Biochemist: The target is a phenylalanyl tRNA synthetase beta chain core domain-containing protein from a Candidatus Bathyarchaeota archaeon: MHLACVSSHSTANFTEIKSVIEALLANLGLSHWKIKPTKNPSFIDGRTAVIQVQKKNIGVLGEIHPEVLNNFELENPVCGFEINLEMLLPKTGKA

The starting design is a 65-residue minibinder: QSPTRYLFAVYDPNDLNPKNFDIAMIVQEADGSWREEPYDEDKELLLRRDKKGNLVLTRVKDFLQ

Predicted complex (target, then binder):
Amino acid sequence: MHLACVSSHSTANFTEIKSVIEALLANLGLSHWKIKPTKNPSFIDGRTAVIQVQKKNIGVLGEIHPEVLNNFELENPVCGFEINLEMLLPKTGKA
Amino acid sequence: QSPTRYLFAVYDPNDLNPKNFDIAMIVQEADGSWREEPYDEDKELLLRRDKKGNLVLTRVKDFLQ
């Protein structure tokens, strides 16, 4: 089970989507995570990060690459994230 | 101060059937509250993984057809 999020408007950027994912993690009761630079073909190099919780990479966030946006004839920036929710679940005692 | 709109999708990357995607437009109000509102499938974008694990962006309309 994965969760994805997209925001598109005139000032959409990396900082905005980073703030959204950080608020999500905090609301789930987590207090320690890392946002580490990475590369992904769908995102702008230098504006792409992995989200790491307890040494586990749970997903990625970034600003969508202009080549991808051109395919949609969009004028506004687009930012987003995509995470694996199952890596955030507390252990339930299932074997 | 303006509310920001976020298109969320919950899905299984091992089952990419559009019928199994839960998609919602979520707005955060200035007071910090959240609400769901309708969205235009012709105008909104969906982020997901493909079968190879690559991130793919598409219009919601095009994915749901």
């Amino acid at each position: 089970m994965h969760l994805a999020c997209v925001s598109s408007h005139s000032t959409a950027n990396f900082t905005e989507i980073k703030s959204v994912i950080e608020a999500l993690l905090a609301n789930l009761g987590l207090s320690h995570w890392k946002i580490k630079p990475t590369k992904n073909p769908s995102f702008i190099d230098g504006r792409t990060a992995v989200i790491q919780v307890q040494k586990k990479n749970i997903g990625v966030l970034g600003e969508i690459h202009p080549e991808v946006l051109n395919n949609f004839e969009l004028e506004n920036p687009v930012c987003g994230f995509e995470i694996n929710l199952e890596m955030l679940l507390p252990k339930t005692g299932k074997a | 101060q303006s509310p920001t709109r976020y298109l969320f999708a919950v899905y299984d990357p091992n089952d990419l059937n559009p019928k199994n995607f839960d998609i919602a437009m979520i707005v955060q109000e200035a007071d910090g509250s959240w609400r769901e509102e309708p969205y235009d499938e012709d105008k909104e974008l969906l982020l997901r993984r493909d079968k190879k694990g690559n991130l793919v962006l598409t219009r919601v309309k095009d994915f749901l057809q």

How does it sit?

Structural biologist: Its first strand pairs with the backbone of target H2, V6 and A4, while its fourth and fifth strands cover a largely hydrophobic surface. All structures and effects on binding here are computed, not measured.

Biochemist: Binder L7 and A9 pair with that target strand, P13 touches target H2, and L45 meets target F72, L74 and V78. Does L7->F + A9->G + P13->G + L45->T enhance binding?

Structural biologist: No, it reduces predicted binding. Pairing survives, but T45 reaches only target F72. Lost packing and floppier glycines may both contribute.

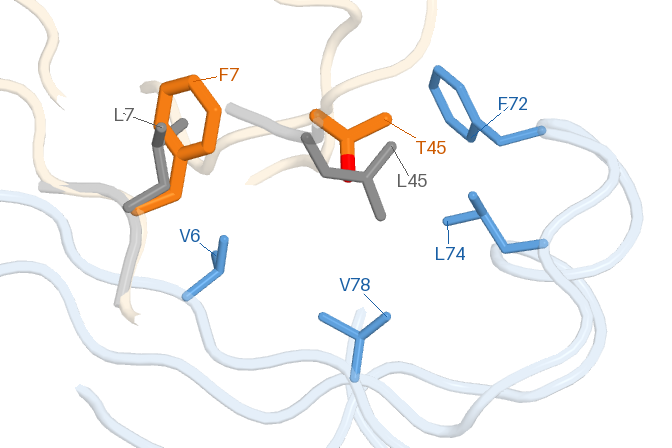
L45->T and L7->F near target V6, F72, L74 and V78, with old side chains gray, new ones orange and target residues blue. Throughout, dashed lines are the polar contacts of just the one model drawn; the discussion ignores those that don't recur across predictions.

Biochemist: Binder L57 contacts target I64, V68 and F72. Would dropping L7->E + A9->E + P13->K + L57->Y mean missing a better binder?

Structural biologist: No, drop it; predicted binding declines sharply. Y57 adds target S42, but E9 lies against target A4, possibly burying an unpartnered charge.

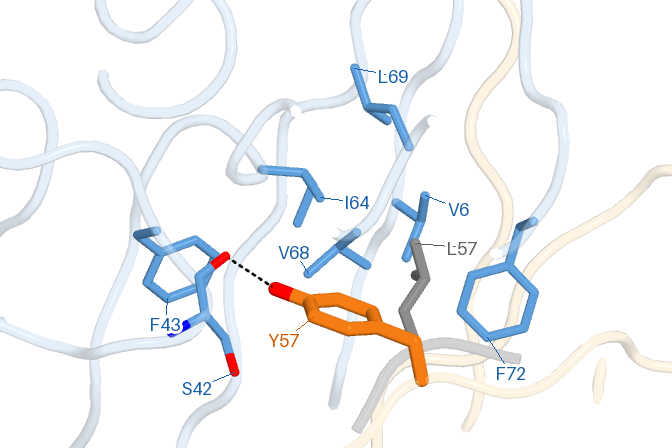
L57->Y near target S42, I64, V68 and F72.

Biochemist: Binder R49 forms a salt bridge with target E82, and L55 touches target F43, V60 and E82. Is R49->T + L55->F + L57->E stronger?

Structural biologist: No, it's predicted to be weaker. A hydrogen bond replaces the bridge, F55 loses target F43, and E57 brings charge beside target V68 and F72, probably a poor match.

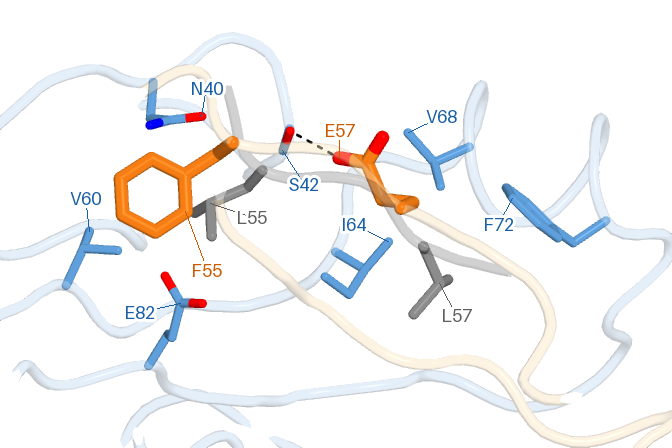
L55->F and L57->E near target S42, V60, V68 and F72.

Biochemist: Binder T4 grazes target S7, H9 and E16. In which direction does Q1->S + T4->I + I26->M + A30->P push binding?

Structural biologist: Upward, by prediction, making this the best design so far, so we build on it. I4 rests against target H9 and E16, plausibly helped by its larger nonpolar surface. The other replacements make no lasting contact but could influence the fold.

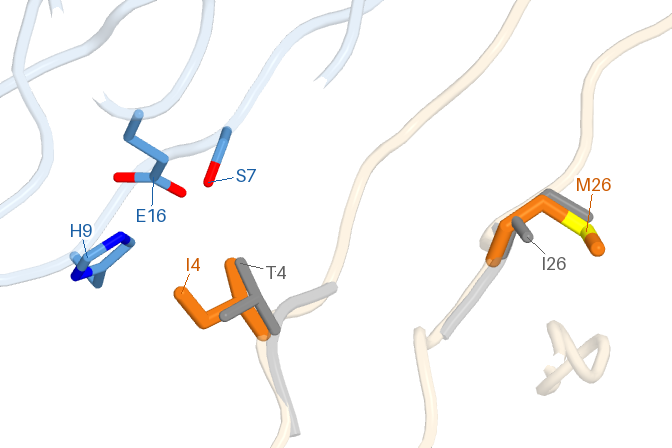
T4->I and I26->M, with target S7, H9 and E16.

Biochemist: Binder V10 touches target M1, while Y11 lies against target H2 and hydrogen-bonds to target E82. Does V10->A + Y11->D + P13->T enhance binding?

Structural biologist: No, modelled binding falls. All three positions lose packing, and D11, which keeps only its backbone bond, may repel target E82.

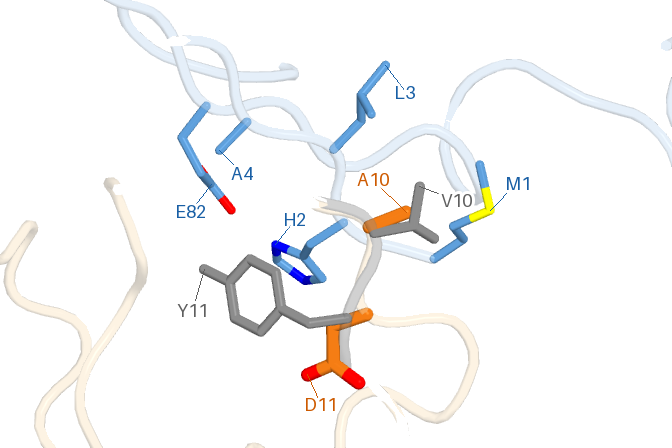
Y11->D and V10->A near target M1, H2 and E82.

Biochemist: Binder F8 covers target L3 and C5. I'm tempted to drop I4->V + L7->A + F8->Y + R49->K. Would I miss a better binder?

Structural biologist: No, it's expected to bind about the same. Y8 loses target L3, and K49 touches target H2 and E82 without the salt bridge, suggesting that bridge is dispensable.

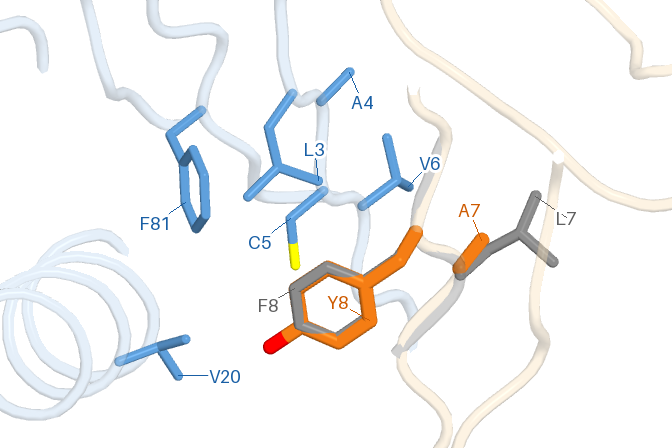
F8->Y and L7->A near target L3, C5 and V6.

Biochemist: Binder V10 reaches only target M1; binder S2 and E29 lack stable contacts. Is S2->P + V10->L + E29->D stronger?

Structural biologist: Yes, stronger in the prediction, and all three carry forward. L10 spans target M1 and L3, so its longer reach may help, although binder I4 loses target E16.

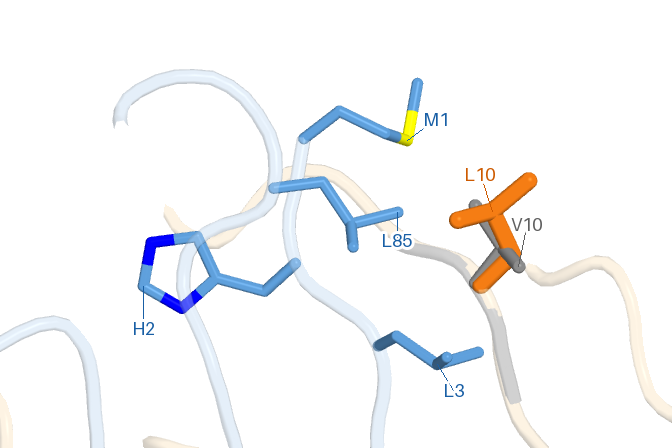
V10->L near target M1 and L3.

Biochemist: Binder R59 touches target F72 and hydrogen-bonds to its backbone. Which way does N17->E + E44->D + R48->M + R59->Y push binding?

Structural biologist: Upward, as computed; this becomes the best design so far. Y59 lies against target F72 and bonds to target E73's backbone, while binder I4 gains contact with target H9. An aromatic ring may suit that edge, though the other three replacements, without persistent contacts, could contribute.

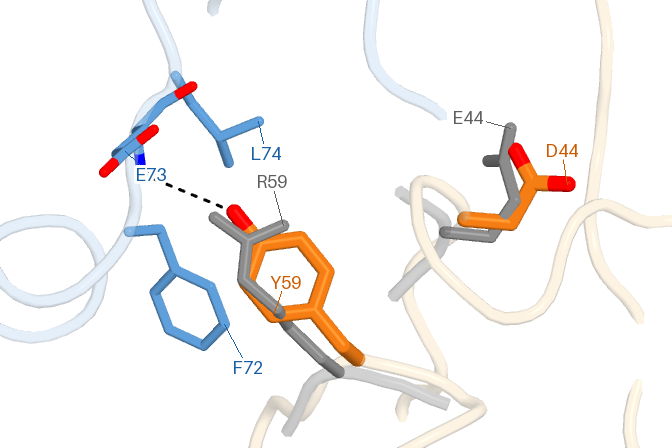
R59->Y and E44->D, with target F72, E73 and L74.

Biochemist: Binder L47 now contacts target V6, G80 and F81. Does F8->I + L47->I + L55->V + L57->K enhance binding?

Structural biologist: No, it greatly reduces predicted binding. The binder shifts, and its I47, V55 and K57 all disengage. Leucine's shape and hydrophobicity probably matter here.

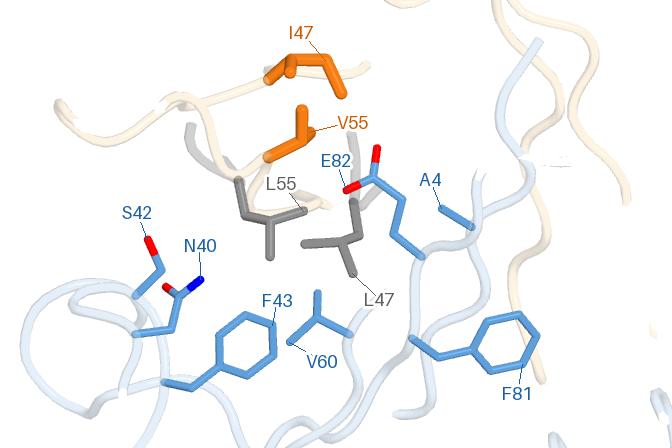
L55->V and L47->I near target F43, V60 and F81.

Biochemist: Binder A9 pairs with target A4, and L46 brushes target V6. Would skipping L7->M + A9->R + L46->Y cost me a better binder?

Structural biologist: No, expected binding declines steeply. Those contacts persist, and binder L45 loses target V78, which hardly explains so large a fall.

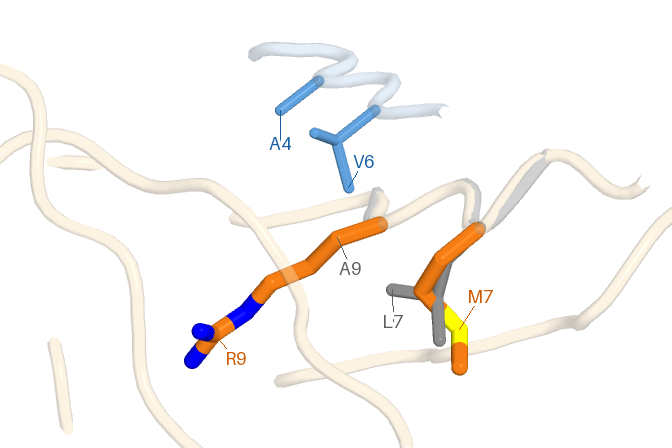
L7->M and A9->R near target A4 and V6.

Biochemist: Binder R49 holds target E82, and L55's backbone bonds to target S42. Is A9->F + L46->R + R49->Y + L55->I stronger?

Structural biologist: No, this mutant is modelled as far weaker. F9 presses on target A4 and V6, the binder moves, the bridge disappears and I55 loses contact. Bulk at binder position 9 may disturb the seating.

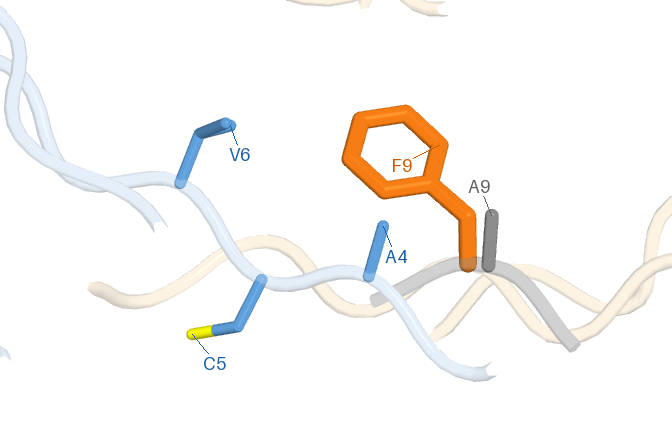
A9->F near target A4, C5 and V6.

Biochemist: Binder Y6 touches target C5, S7 and V20 and hydrogen-bonds to target E16. Where does Y6->V + A9->M + P13->H + L55->H push binding?

Structural biologist: Far downward, by prediction. Valine loses target S7 and E16. H55 bonds to target S42 and E82 but abandons F43 and V60, probably a poor exchange for hydrophobic burial.

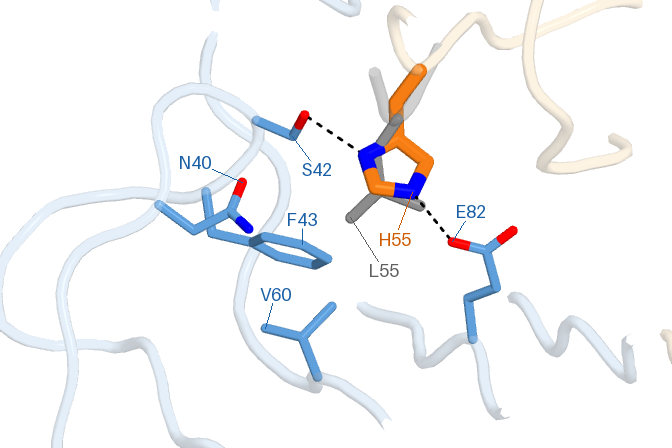
L55->H near target S42, F43, V60 and E82.

Biochemist: Binder L45 and Y59 share target F72. Does L7->M + L45->M + Y59->W enhance binding?

Structural biologist: No, computed binding is essentially unaltered. M45 keeps only target L74, while W59 covers target F72 and L74, perhaps compensating. The best design so far stands.

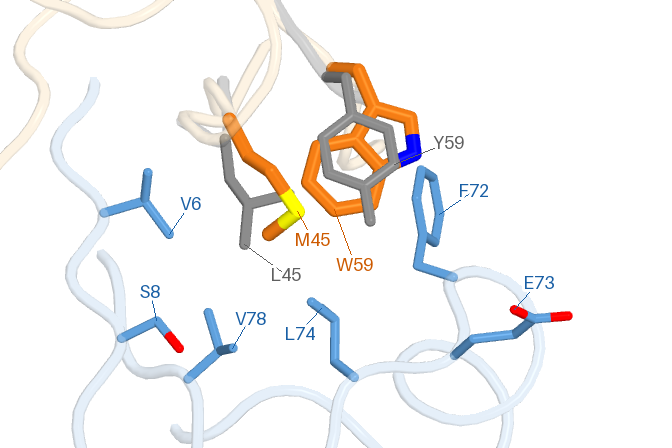
L45->M and Y59->W near target F72, L74 and V78.

Biochemist: Binder L10 and Y11 cover the target's first three residues. Would dropping L10->W + Y11->L + L45->W + L55->F forfeit a better binder?

Structural biologist: No, predicted binding declines greatly. W45 adds target V6 and S8, and F55 retains leucine's contacts. But W10 loses target M1 and L11 keeps only its backbone bond, losses that may outweigh the extra packing.

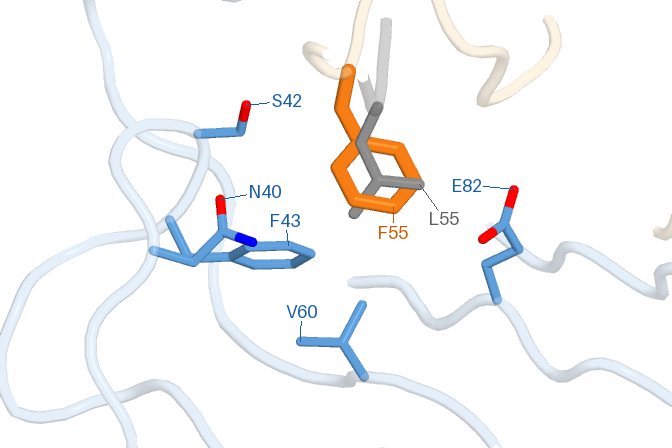
L55->F near target S42, F43, V60 and E82.

Biochemist: Binder L45 reaches target V78, and L7 pairs with target V6. Is L7->Q + L10->I + P13->K + L45->Y stronger?

Structural biologist: No, it's predicted to be much weaker. Q7 adds packing against target V6, but Y45 loses target V78 and binder L55 loses target V60. The ring may fit poorly, though these changes explain little.

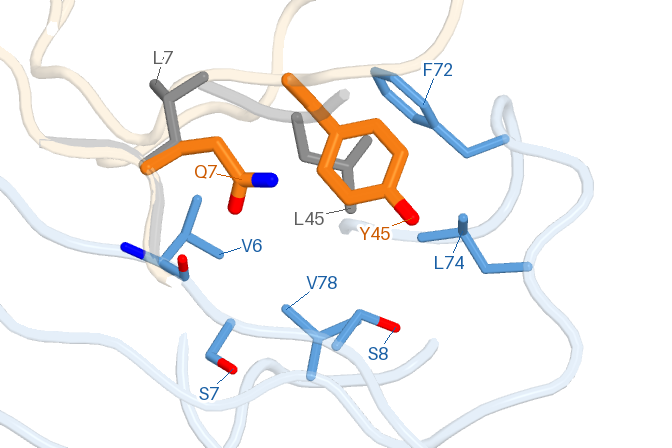
L45->Y and L7->Q near target V6, F72, L74 and V78.

Biochemist: Binder Y6 and Y11 hydrogen-bond to target E16 and E82, respectively. Which way does Y6->F + A9->K + Y11->F push binding?

Structural biologist: Steeply downward in the model. Both rings still pack, but without hydroxyls those bonds vanish. That may be the cost, as may charged K9 against target A4.

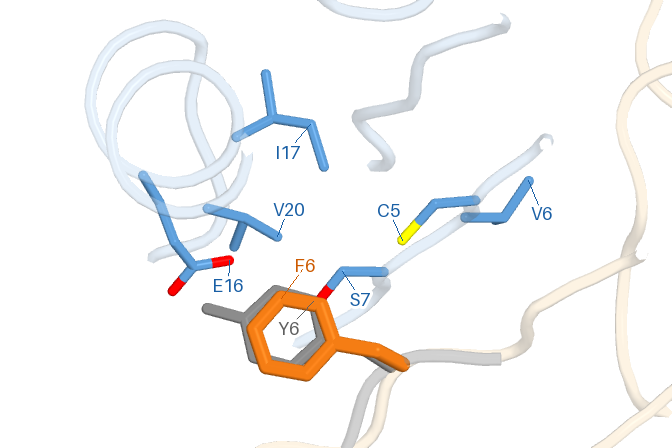
Y6->F near target C5, S7, E16 and V20.

Biochemist: Binder R5's backbone bonds to target S7, which Y6 also touches. Does R5->L + Y6->V + Y59->L enhance binding?

Structural biologist: No, it sharply reduces expected binding. L5 keeps that bond, but valine loses target E16 and V20, and L59 loses the bond to target E73. Removing the tyrosines likely sacrifices both packing and polar anchoring.

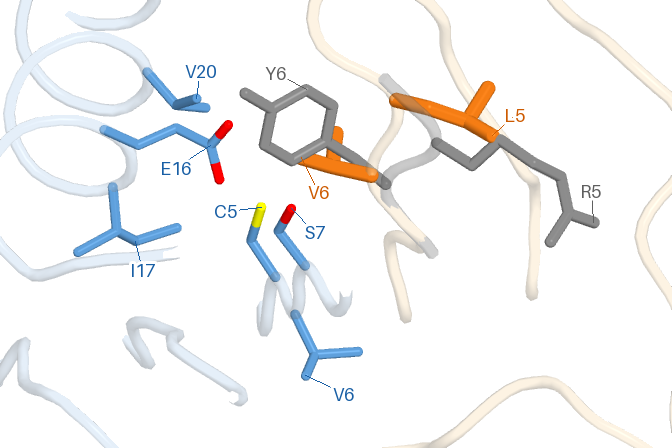
Y6->V and R5->L near target C5, S7, E16 and V20.

Biochemist: Which design comes out best overall?

Structural biologist: The mutant carrying Q1->S + S2->P + T4->I + V10->L + N17->E + I26->M + E29->D + A30->P + E44->D + R48->M + R59->Y. It has a confidently modelled interface and is predicted to bind far better than the start: SPPIRYLFALYDPNDLEPKNFDIAMMVQDPDGSWREEPYDEDKDLLLMRDKKGNLVLTYVKDFLQ

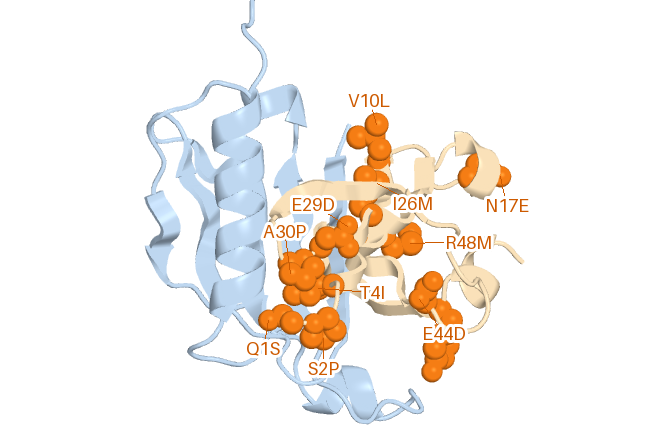
The final complex, with the target pale blue, the binder pale orange and replaced side chains as orange spheres.

Biochemist: So what does this target want?

Structural biologist: The predictions favor a paired binder strand with Y6 and Y11 bonding to target glutamates, nonpolar I4 and L10, and small A9. They also favor leucines at binder positions 45, 47, 55 and 57 over the hydrophobic surface, and an aromatic at 59 beside target F72.

They disfavor bulk or charge at binder position 9, charge at 57, and replacing Y6, Y11 or L55. Since the replacements always come in groups, each preference remains an inference.